# Side-chain replacements in a nanobody against an AP2-like integrase domain

The surface covered by this nanobody had a hydrophobic patch of aromatic and aliphatic side chains on strands and loops, and beside it a polar patch of serines and glutamate where a loop met a helix. It belonged to the AP2-like integrase N-terminal domain-containing protein of Pseudoflavonifractor sp. An85. All structures and binding effects described here were computed, and none was measured.

Target sequence: MAVMDGEGSVTWITVEYDIGNREWEARCEGRAFRYPLDRCASESTAARKALRERYHSEGLRVKVDRLESHKHHGRDLWDFKARFHVR

Starting nanobody: QVQLVESGGGVVQAGGSLRLSCAASGSTSGIIYWAWYRQAPGNVRRLVAAISGSSDKTNYEDSVRGRFTISRDNAENTVSLQMNSLKPEDTAIYYCNVLVHDEEIGDSIQSWGQGTQVTVSS

The two are predicted to dock like this:
Amino acid sequence: MAVMDGEGSVTWITVEYDIGNREWEARCEGRAFRYPLDRCASESTAARKALRERYHSEGLRVKVDRLESHKHHGRDLWDFKARFHVR
Amino acid sequence: QVQLVESGGGVVQAGGSLRLSCAASGSTSGIIYWAWYRQAPGNVRRLVAAISGSSDKTNYEDSVRGRFTISRDNAENTVSLQMNSLKPEDTAIYYCNVLVHDEEIGDSIQSWGQGTQVTVSS
Repeated sequence: MAVMDGEGSVTWITVEYDIGNREWEARCEGRAFRYPLDRCASESTAARKALRERYHSEGLRVKVDRLESHKHHGRDLWDFKARFHVR
Repeated sequence: QVQLVESGGGVVQAGGSLRLSCAASGSTSGIIYWAWYRQAPGNVRRLVAAISGSSDKTNYEDSVRGRFTISRDNAENTVSLQMNSLKPEDTAIYYCNVLVHDEEIGDSIQSWGQGTQVTVSS
């Protein structure tokens, strides 16, 4: 669920690497998106793609202003806090 | 950055065995996976086997399942590929690959070795 403050909108994305399928799985605002490793080289790229795709499905374009990440210890799982605005 | 050095390639008769090894140096604390790829002449580089950096989860190409075993040694920062029941179609350059989370960059980067030749004769 995106929230607004004085610096634009904020949302959270989780990204996990699925070694069995060689894919990133990114979850953003109730939807999951999968990106093959050969078309998406990193977890931050997966997070940006998922955020853009999530809003594109509602007919909106977004610009990602800032990503902050936290990797879960012992897991190939990241939480991203994204600051963005709709254009 | 992570540097990778492969070893163990060579020439072997069909039905034989080889063990490949790959040593990683540099910023190795964030390895997400280790993998072996191979490239035969005139073909694209394809995954052979992969193993998680933190668990025992693996992935194998169908044509090597049951014959090849990938294993990892976190203390030595190495990955190995035990190749049994080798066939002429296994002839290729074998490449070590890692995906590494780099805390300074805040993202992940792939690294590749220079490759080691495996030749399986009839």

Residues are numbered sequentially along each chain, without an antibody numbering scheme. The nanobody used its framework and all three binding loops, CDR1 to CDR3. Each design was made from the running best, initially the starting sequence.

## H101→K

Binder H101, in CDR3, hydrogen-bonded to target E43 and rested against target K71 and W78. With lysine there, predicted affinity was lower, and histidine stayed. No reliable bound arrangement emerged. Lysine might have paired with E43, but it probably also brought positive charge near K71 and gave up the ring that lay against W78.

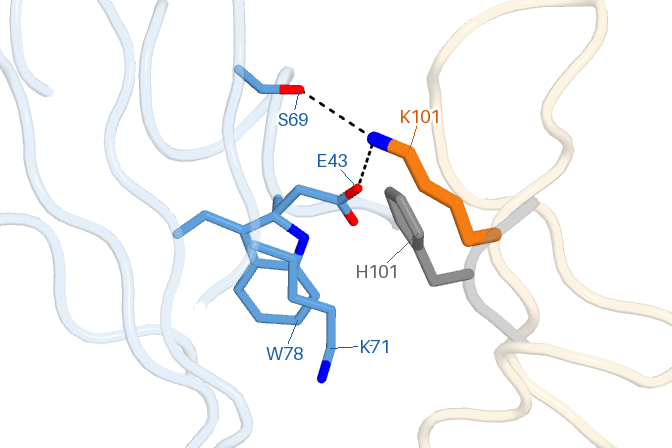
H101→K near target E43, S69, K71 and W78, with the old side chain gray, the new one orange and target residues blue. In every panel, a dashed line is a polar contact in that particular model; the description keeps to bonds found in a majority of the models.

## L99→I

Isoleucine replaced CDR3 residue L99, which leaned on target W24. Predicted affinity fell, so leucine was retained. The complex could not be modelled with confidence. Although the two residues are the same size, isoleucine branches closer to the backbone, which may have fitted the tryptophan less well.

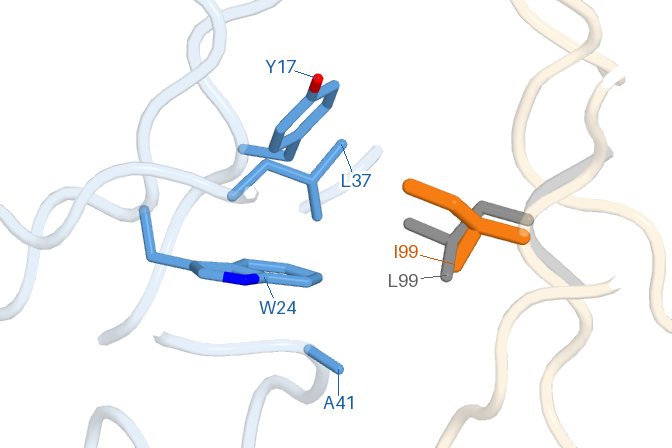
L99→I with target Y17, W24, L37 and A41.

## E104→D

Binder E104, also in CDR3, had no consistent contact with the target. Shortening it to aspartate left predicted affinity about the same, and the replacement was not kept. Aspartate found no steady partner either, and preserving the charge at such a position presumably disturbed little.

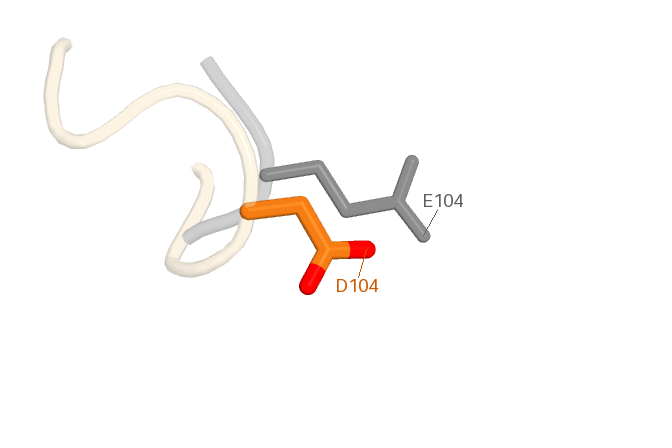
E104→D, with no target residue near enough to draw.

## Y33→F

In CDR1, Y33 lay against target Y17 and L37, and phenylalanine removed only its hydroxyl. Predicted affinity was much higher, making this the running best. F33 touched the same residues, so the contacts alone did not explain the gain. Possibly the hydroxyl had been shedding water on binding without receiving a hydrogen bond in return.

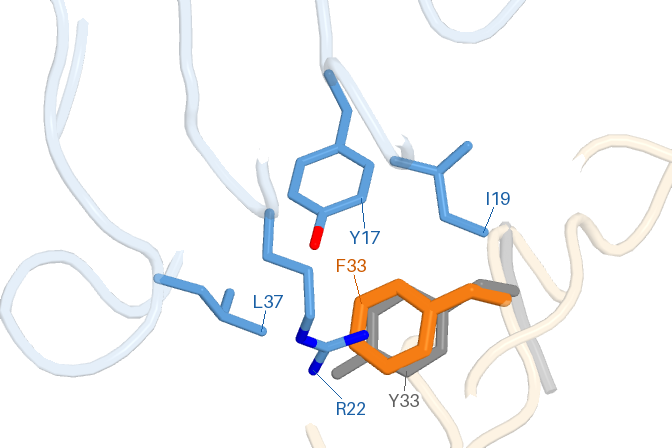
Y33→F among target Y17, I19, R22 and L37.

## F33→R

The new F33, against target Y17 and L37, was changed to arginine. This design had much lower predicted affinity and was discarded. Its placement on the target was uncertain, but burying a charge among hydrophobic side chains would probably have been costly.

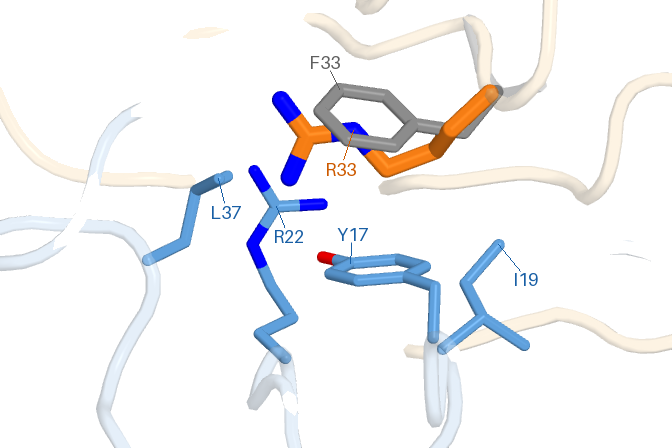
F33→R laid onto the earlier design's pose, with target Y17, I19, R22 and L37.

## A50→L and V100→Y

Leucine replaced A50, which touched target I19 from CDR2, while tyrosine replaced V100, a CDR3 residue without a steady target partner. Predicted affinity rose sharply, and both replacements entered the running best.

L50 reached target R22 as well as I19, whereas Y100 made no lasting contact. Binder F33 and S52 now also met target I19, and binder L99 met target Y17. Binder N59 lost a hydrogen bond to the I19 backbone, and binder H101 lost its contact with target K71 and a hydrogen bond to W78. Fuller packing around I19 was a plausible cause of the gain, but neither replacement was tested alone, and Y100 could have acted through loop shape.

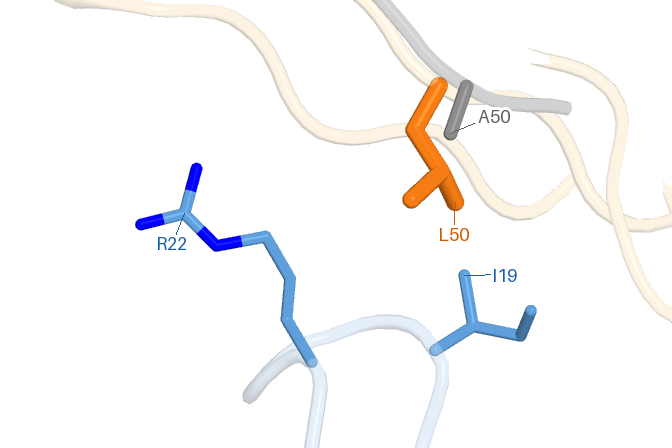
A50→L beside target I19 and R22.

## F33→I

Binder F33, now touching target Y17, I19 and L37, became isoleucine. Predicted affinity dropped far below that of the running best, which kept F33. The model gave no dependable complex. Hydrophobicity alone was apparently insufficient, perhaps because a short, branched side chain could not span the surface covered by a flat ring.

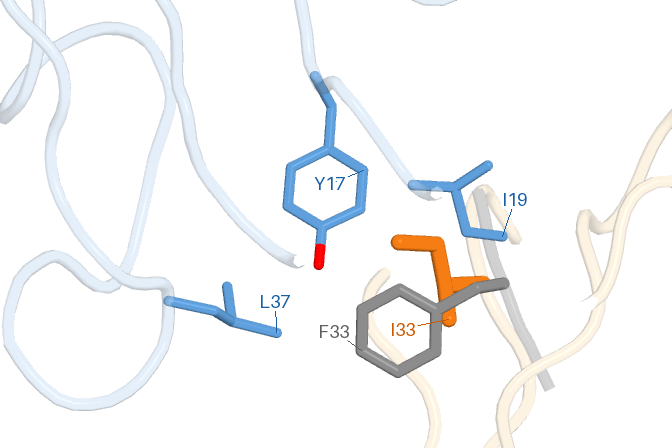
F33→I with target Y17, I19 and L37.

## N59→Q

N59, in CDR2, hydrogen-bonded to the backbone of target G20 and touched target R22. Lengthening it to glutamine gave higher predicted affinity and a new running best.

Q59 hydrogen-bonded to R22 and the target's I19 backbone while resting on G20. Binder H101 recovered its contact with target K71 and its bond to W78, although binder S52 eased away from I19. The extra methylene probably let the same amide group reach better-placed partners.

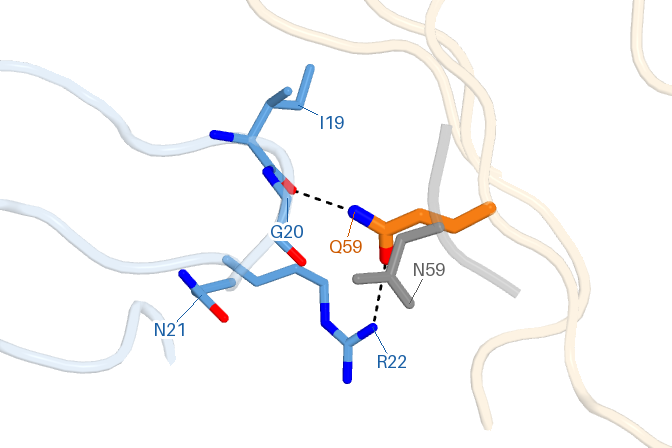
N59→Q beside target I19, G20, N21 and R22.

## S52→Q and L99→F

Glutamine replaced CDR2 residue S52, which only grazed target I19, and phenylalanine replaced binder L99, which contacted target Y17, W24 and L37. Together they gave much lower predicted affinity, and neither was kept.

Q52 pressed against I19 and F99 retained leucine's partners, but target R22 lost both its packing with binder L50 and its hydrogen bond with binder Q59. Added bulk may have shifted the interface, though this design could not show which replacement was responsible.

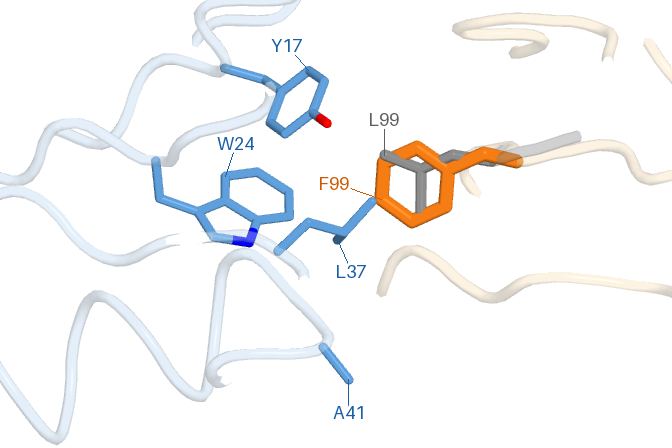
L99→F among target Y17, W24, L37 and A41.

## L99→M

Binder L99 was next exchanged for methionine in its place against target Y17, W24 and L37. Predicted affinity was lower, leaving the running best unchanged. Methionine touched the same residues, so the contacts offered no explanation. Its more flexible chain may have cost more to hold still.

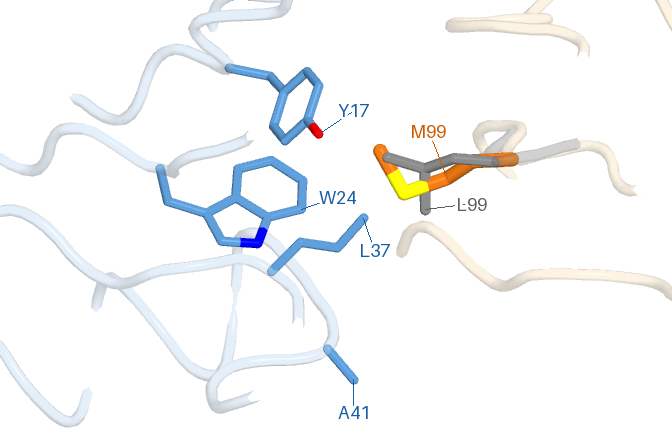
L99→M with target Y17, W24, L37 and A41.

## S108→T

S108, in CDR3, hydrogen-bonded to target E43 through both backbone and side chain. Threonine, which adds a methyl group, lowered predicted affinity and was not adopted.

T108 preserved those bonds and added contacts with target W24 and S42. However, binder L99 parted from W24, and target W78 lost its packing with binder I32 and its hydrogen bond with binder H101. The methyl seemed to gain its contacts at the expense of more useful ones nearby.

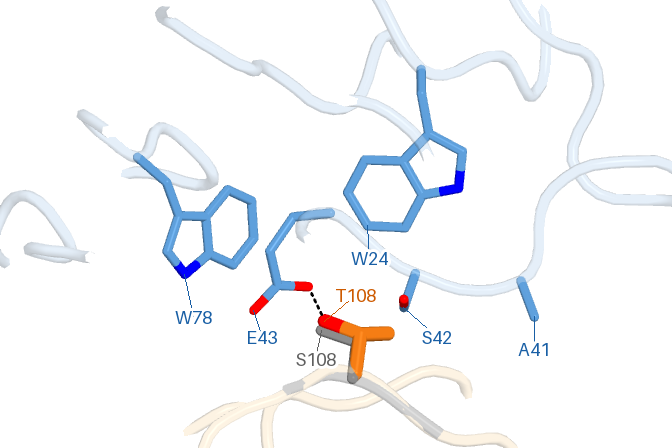
S108→T near target W24, A41, S42, E43 and W78.

## S52→Q

Binder S52, in glancing contact with target I19, was now changed to glutamine alone. Predicted affinity was much lower, and serine remained.

Q52 settled against I19 and binder D107 gained packing with target S44, but binder L50 lost target R22 and binder Q59 lost its bond to the I19 backbone. Glutamine probably crowded this part of CDR2. It could have accounted for the earlier paired loss by itself, leaving the effect of L99→F unresolved.

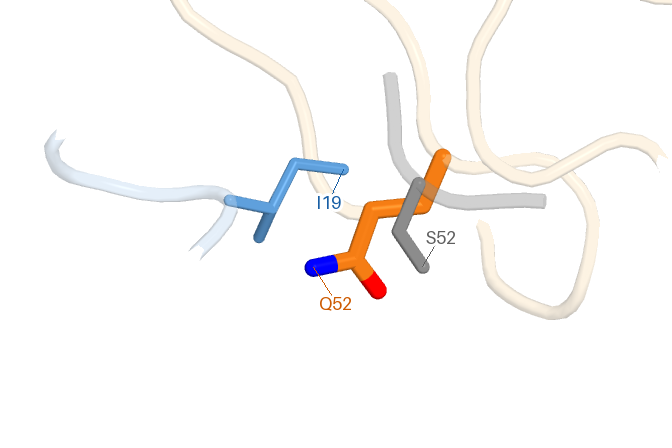
S52→Q beside target I19.

## I32→F

Phenylalanine replaced I32, a CDR1 residue nestled against target Y17, D76 and W78. A steep fall in predicted affinity followed, so isoleucine stayed. No trustworthy bound structure was obtained, but the ring may have been too large for the space beside the target's aromatic residues.

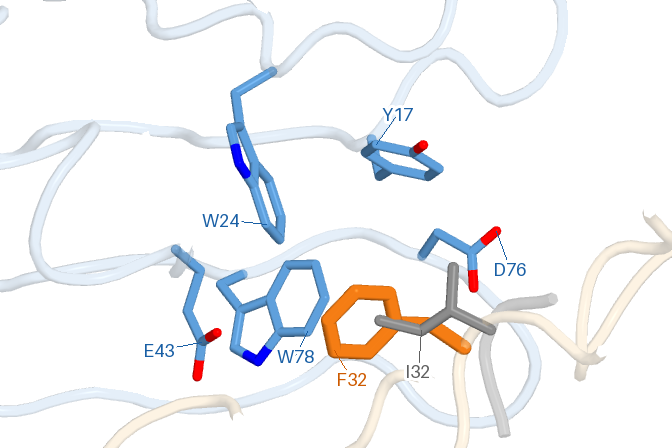
I32→F with target Y17, W24, E43, D76 and W78.

## F33→M and D107→S

Methionine replaced binder F33, which covered target Y17, I19 and L37. Serine replaced CDR3 residue D107, which hydrogen-bonded to target S42 and S44, including the S44 backbone, while lying near the like charge of target E43. Predicted affinity was much lower, and the pair was dropped.

The binding geometry was uncertain. Any relief of charge repulsion was presumably outweighed by losing the ring, the aspartate's hydrogen bonds, or both.

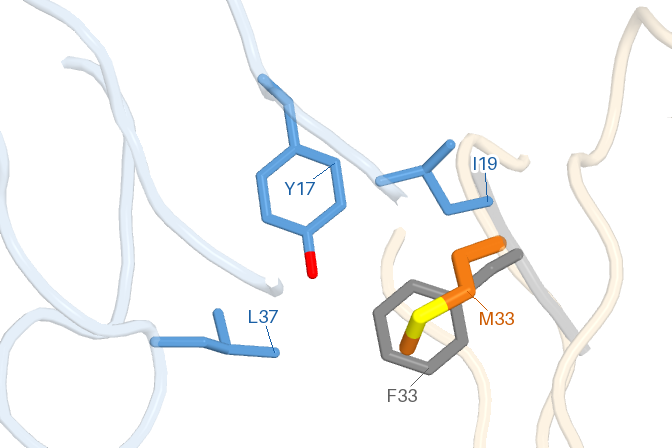
F33→M near target Y17, I19 and L37.

## F33→V and G106→D

This design put valine in place of binder F33, against target Y17, I19 and L37, and aspartate in place of CDR3 residue G106, which brushed target E43 and S69. Predicted affinity came out lower, and neither was carried forward.

V33 only skimmed Y17 and I19. Binder L50 lost I19, and binder Q59 lost its bonds to target I19 and R22. Meanwhile D106 hydrogen-bonded to S69, and binder S108 and Q110 gained contacts with target W24 and L37, respectively. These additions may have partly offset the missing ring, though the two effects could not be separated.

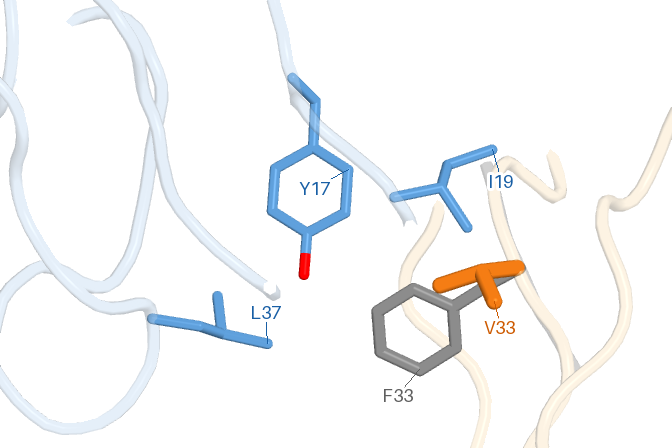
F33→V with target Y17, I19 and L37.

## L50→Y

Binder L50, resting on target I19 and R22, became tyrosine. Predicted affinity was essentially unchanged, so the running best kept leucine.

Y50 held both contacts and hydrogen-bonded to the I19 backbone, while binder S52 also met I19. Binder Q59, however, lost its bonds to that backbone and to R22. The gains and losses appeared to cancel.

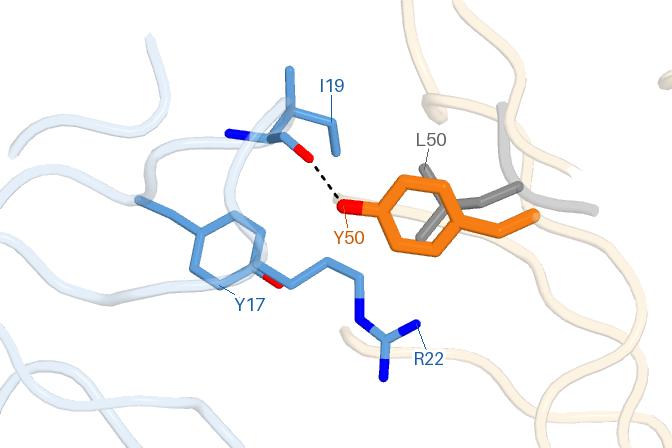
L50→Y beside target Y17, I19 and R22.

## F33→L and D107→N

Leucine replaced binder F33 against target Y17, I19 and L37, and asparagine replaced binder D107, the partner of target S42 and S44. The result was much lower predicted affinity, and both were set aside.

No convincing complex was available to inspect. Leucine lacks the ring's flat face, and asparagine swaps a hydrogen-bond-accepting oxygen for a donor group, so either could have contributed.

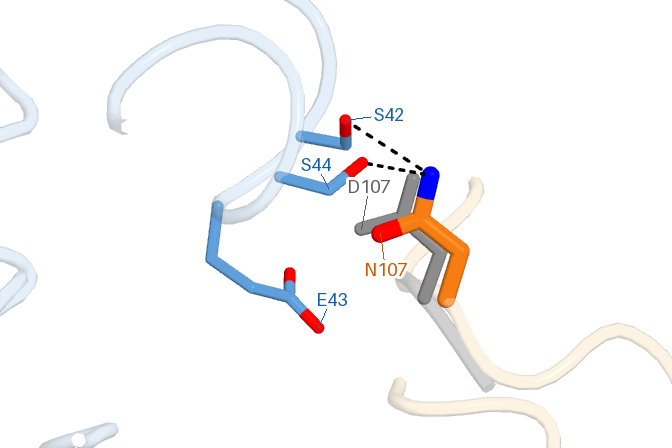
D107→N near target S42, E43 and S44.

## H101→E and D107→L

Binder H101, which bonded to target E43 and W78 and lay against K71 and W78, became glutamate. Binder D107, bonded to target S42 and S44, became leucine. Predicted affinity was far lower, and the running best stood.

The nanobody could not be placed reliably. Glutamate may have been repelled by E43, and leucine's side chain could not hydrogen-bond to the serines, but their shares of the loss were unknown.

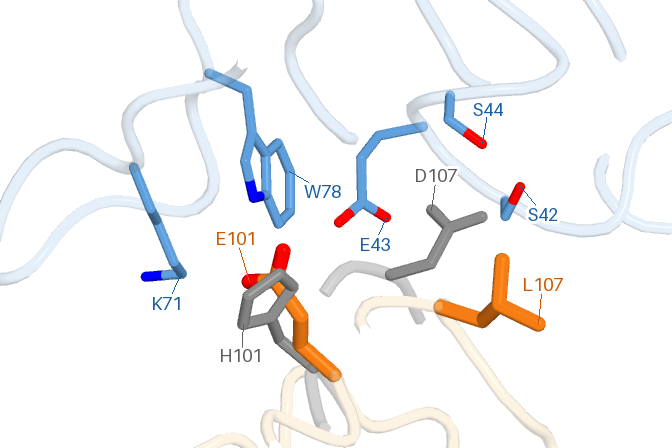
H101→E and D107→L laid onto the earlier design's pose, with target S42, E43, S44, K71 and W78.

## Y33→F, A50→L, N59→Q and V100→Y together

The overall best design carried these four replacements. Its predicted affinity was much higher than that of the starting nanobody, and its interface was modelled with confidence.

Final nanobody: QVQLVESGGGVVQAGGSLRLSCAASGSTSGIIFWAWYRQAPGNVRRLVALISGSSDKTQYEDSVRGRFTISRDNAENTVSLQMNSLKPEDTAIYYCNVLYHDEEIGDSIQSWGQGTQVTVSS

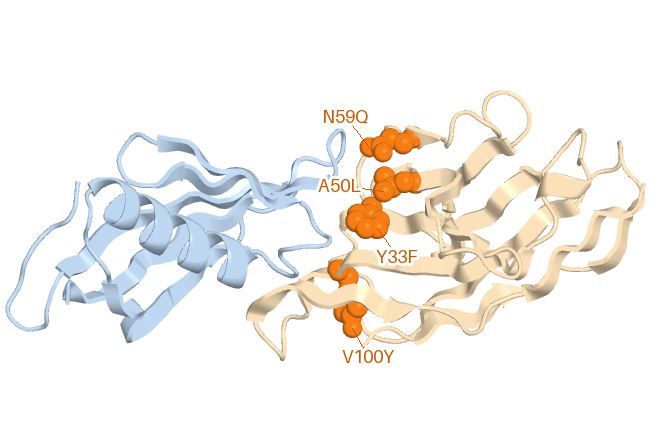
The whole final complex, with the target pale blue, the binder pale orange and side chains that differ from the start as orange spheres.

## What the predictions favored

On the target's hydrophobic patch of Y17, I19, W24 and L37, the predictions favored closely fitted nonpolar side chains: phenylalanine at binder position 33, leucine at 99 and isoleucine at 32. Around target I19 and R22, they favored leucine or tyrosine at binder position 50, glutamine at 59 and a small serine at 52. Binder L47 and K57 also touched this region but were never varied, and the contribution of Y100 was never isolated.

On the polar side, the best design kept binder H101 and S108 bonded to target E43, and binder D107 bonded to target S42 and S44. The case for D107 was less direct, since it was only replaced alongside other residues.

The binder changes to avoid were a hydroxyl, a positive charge or a short branched side chain at 33, added bulk at 32, 52 or 108, isoleucine or methionine at 99, and lysine at 101. A new contact did not by itself raise predicted affinity, particularly when neighboring residues lost theirs.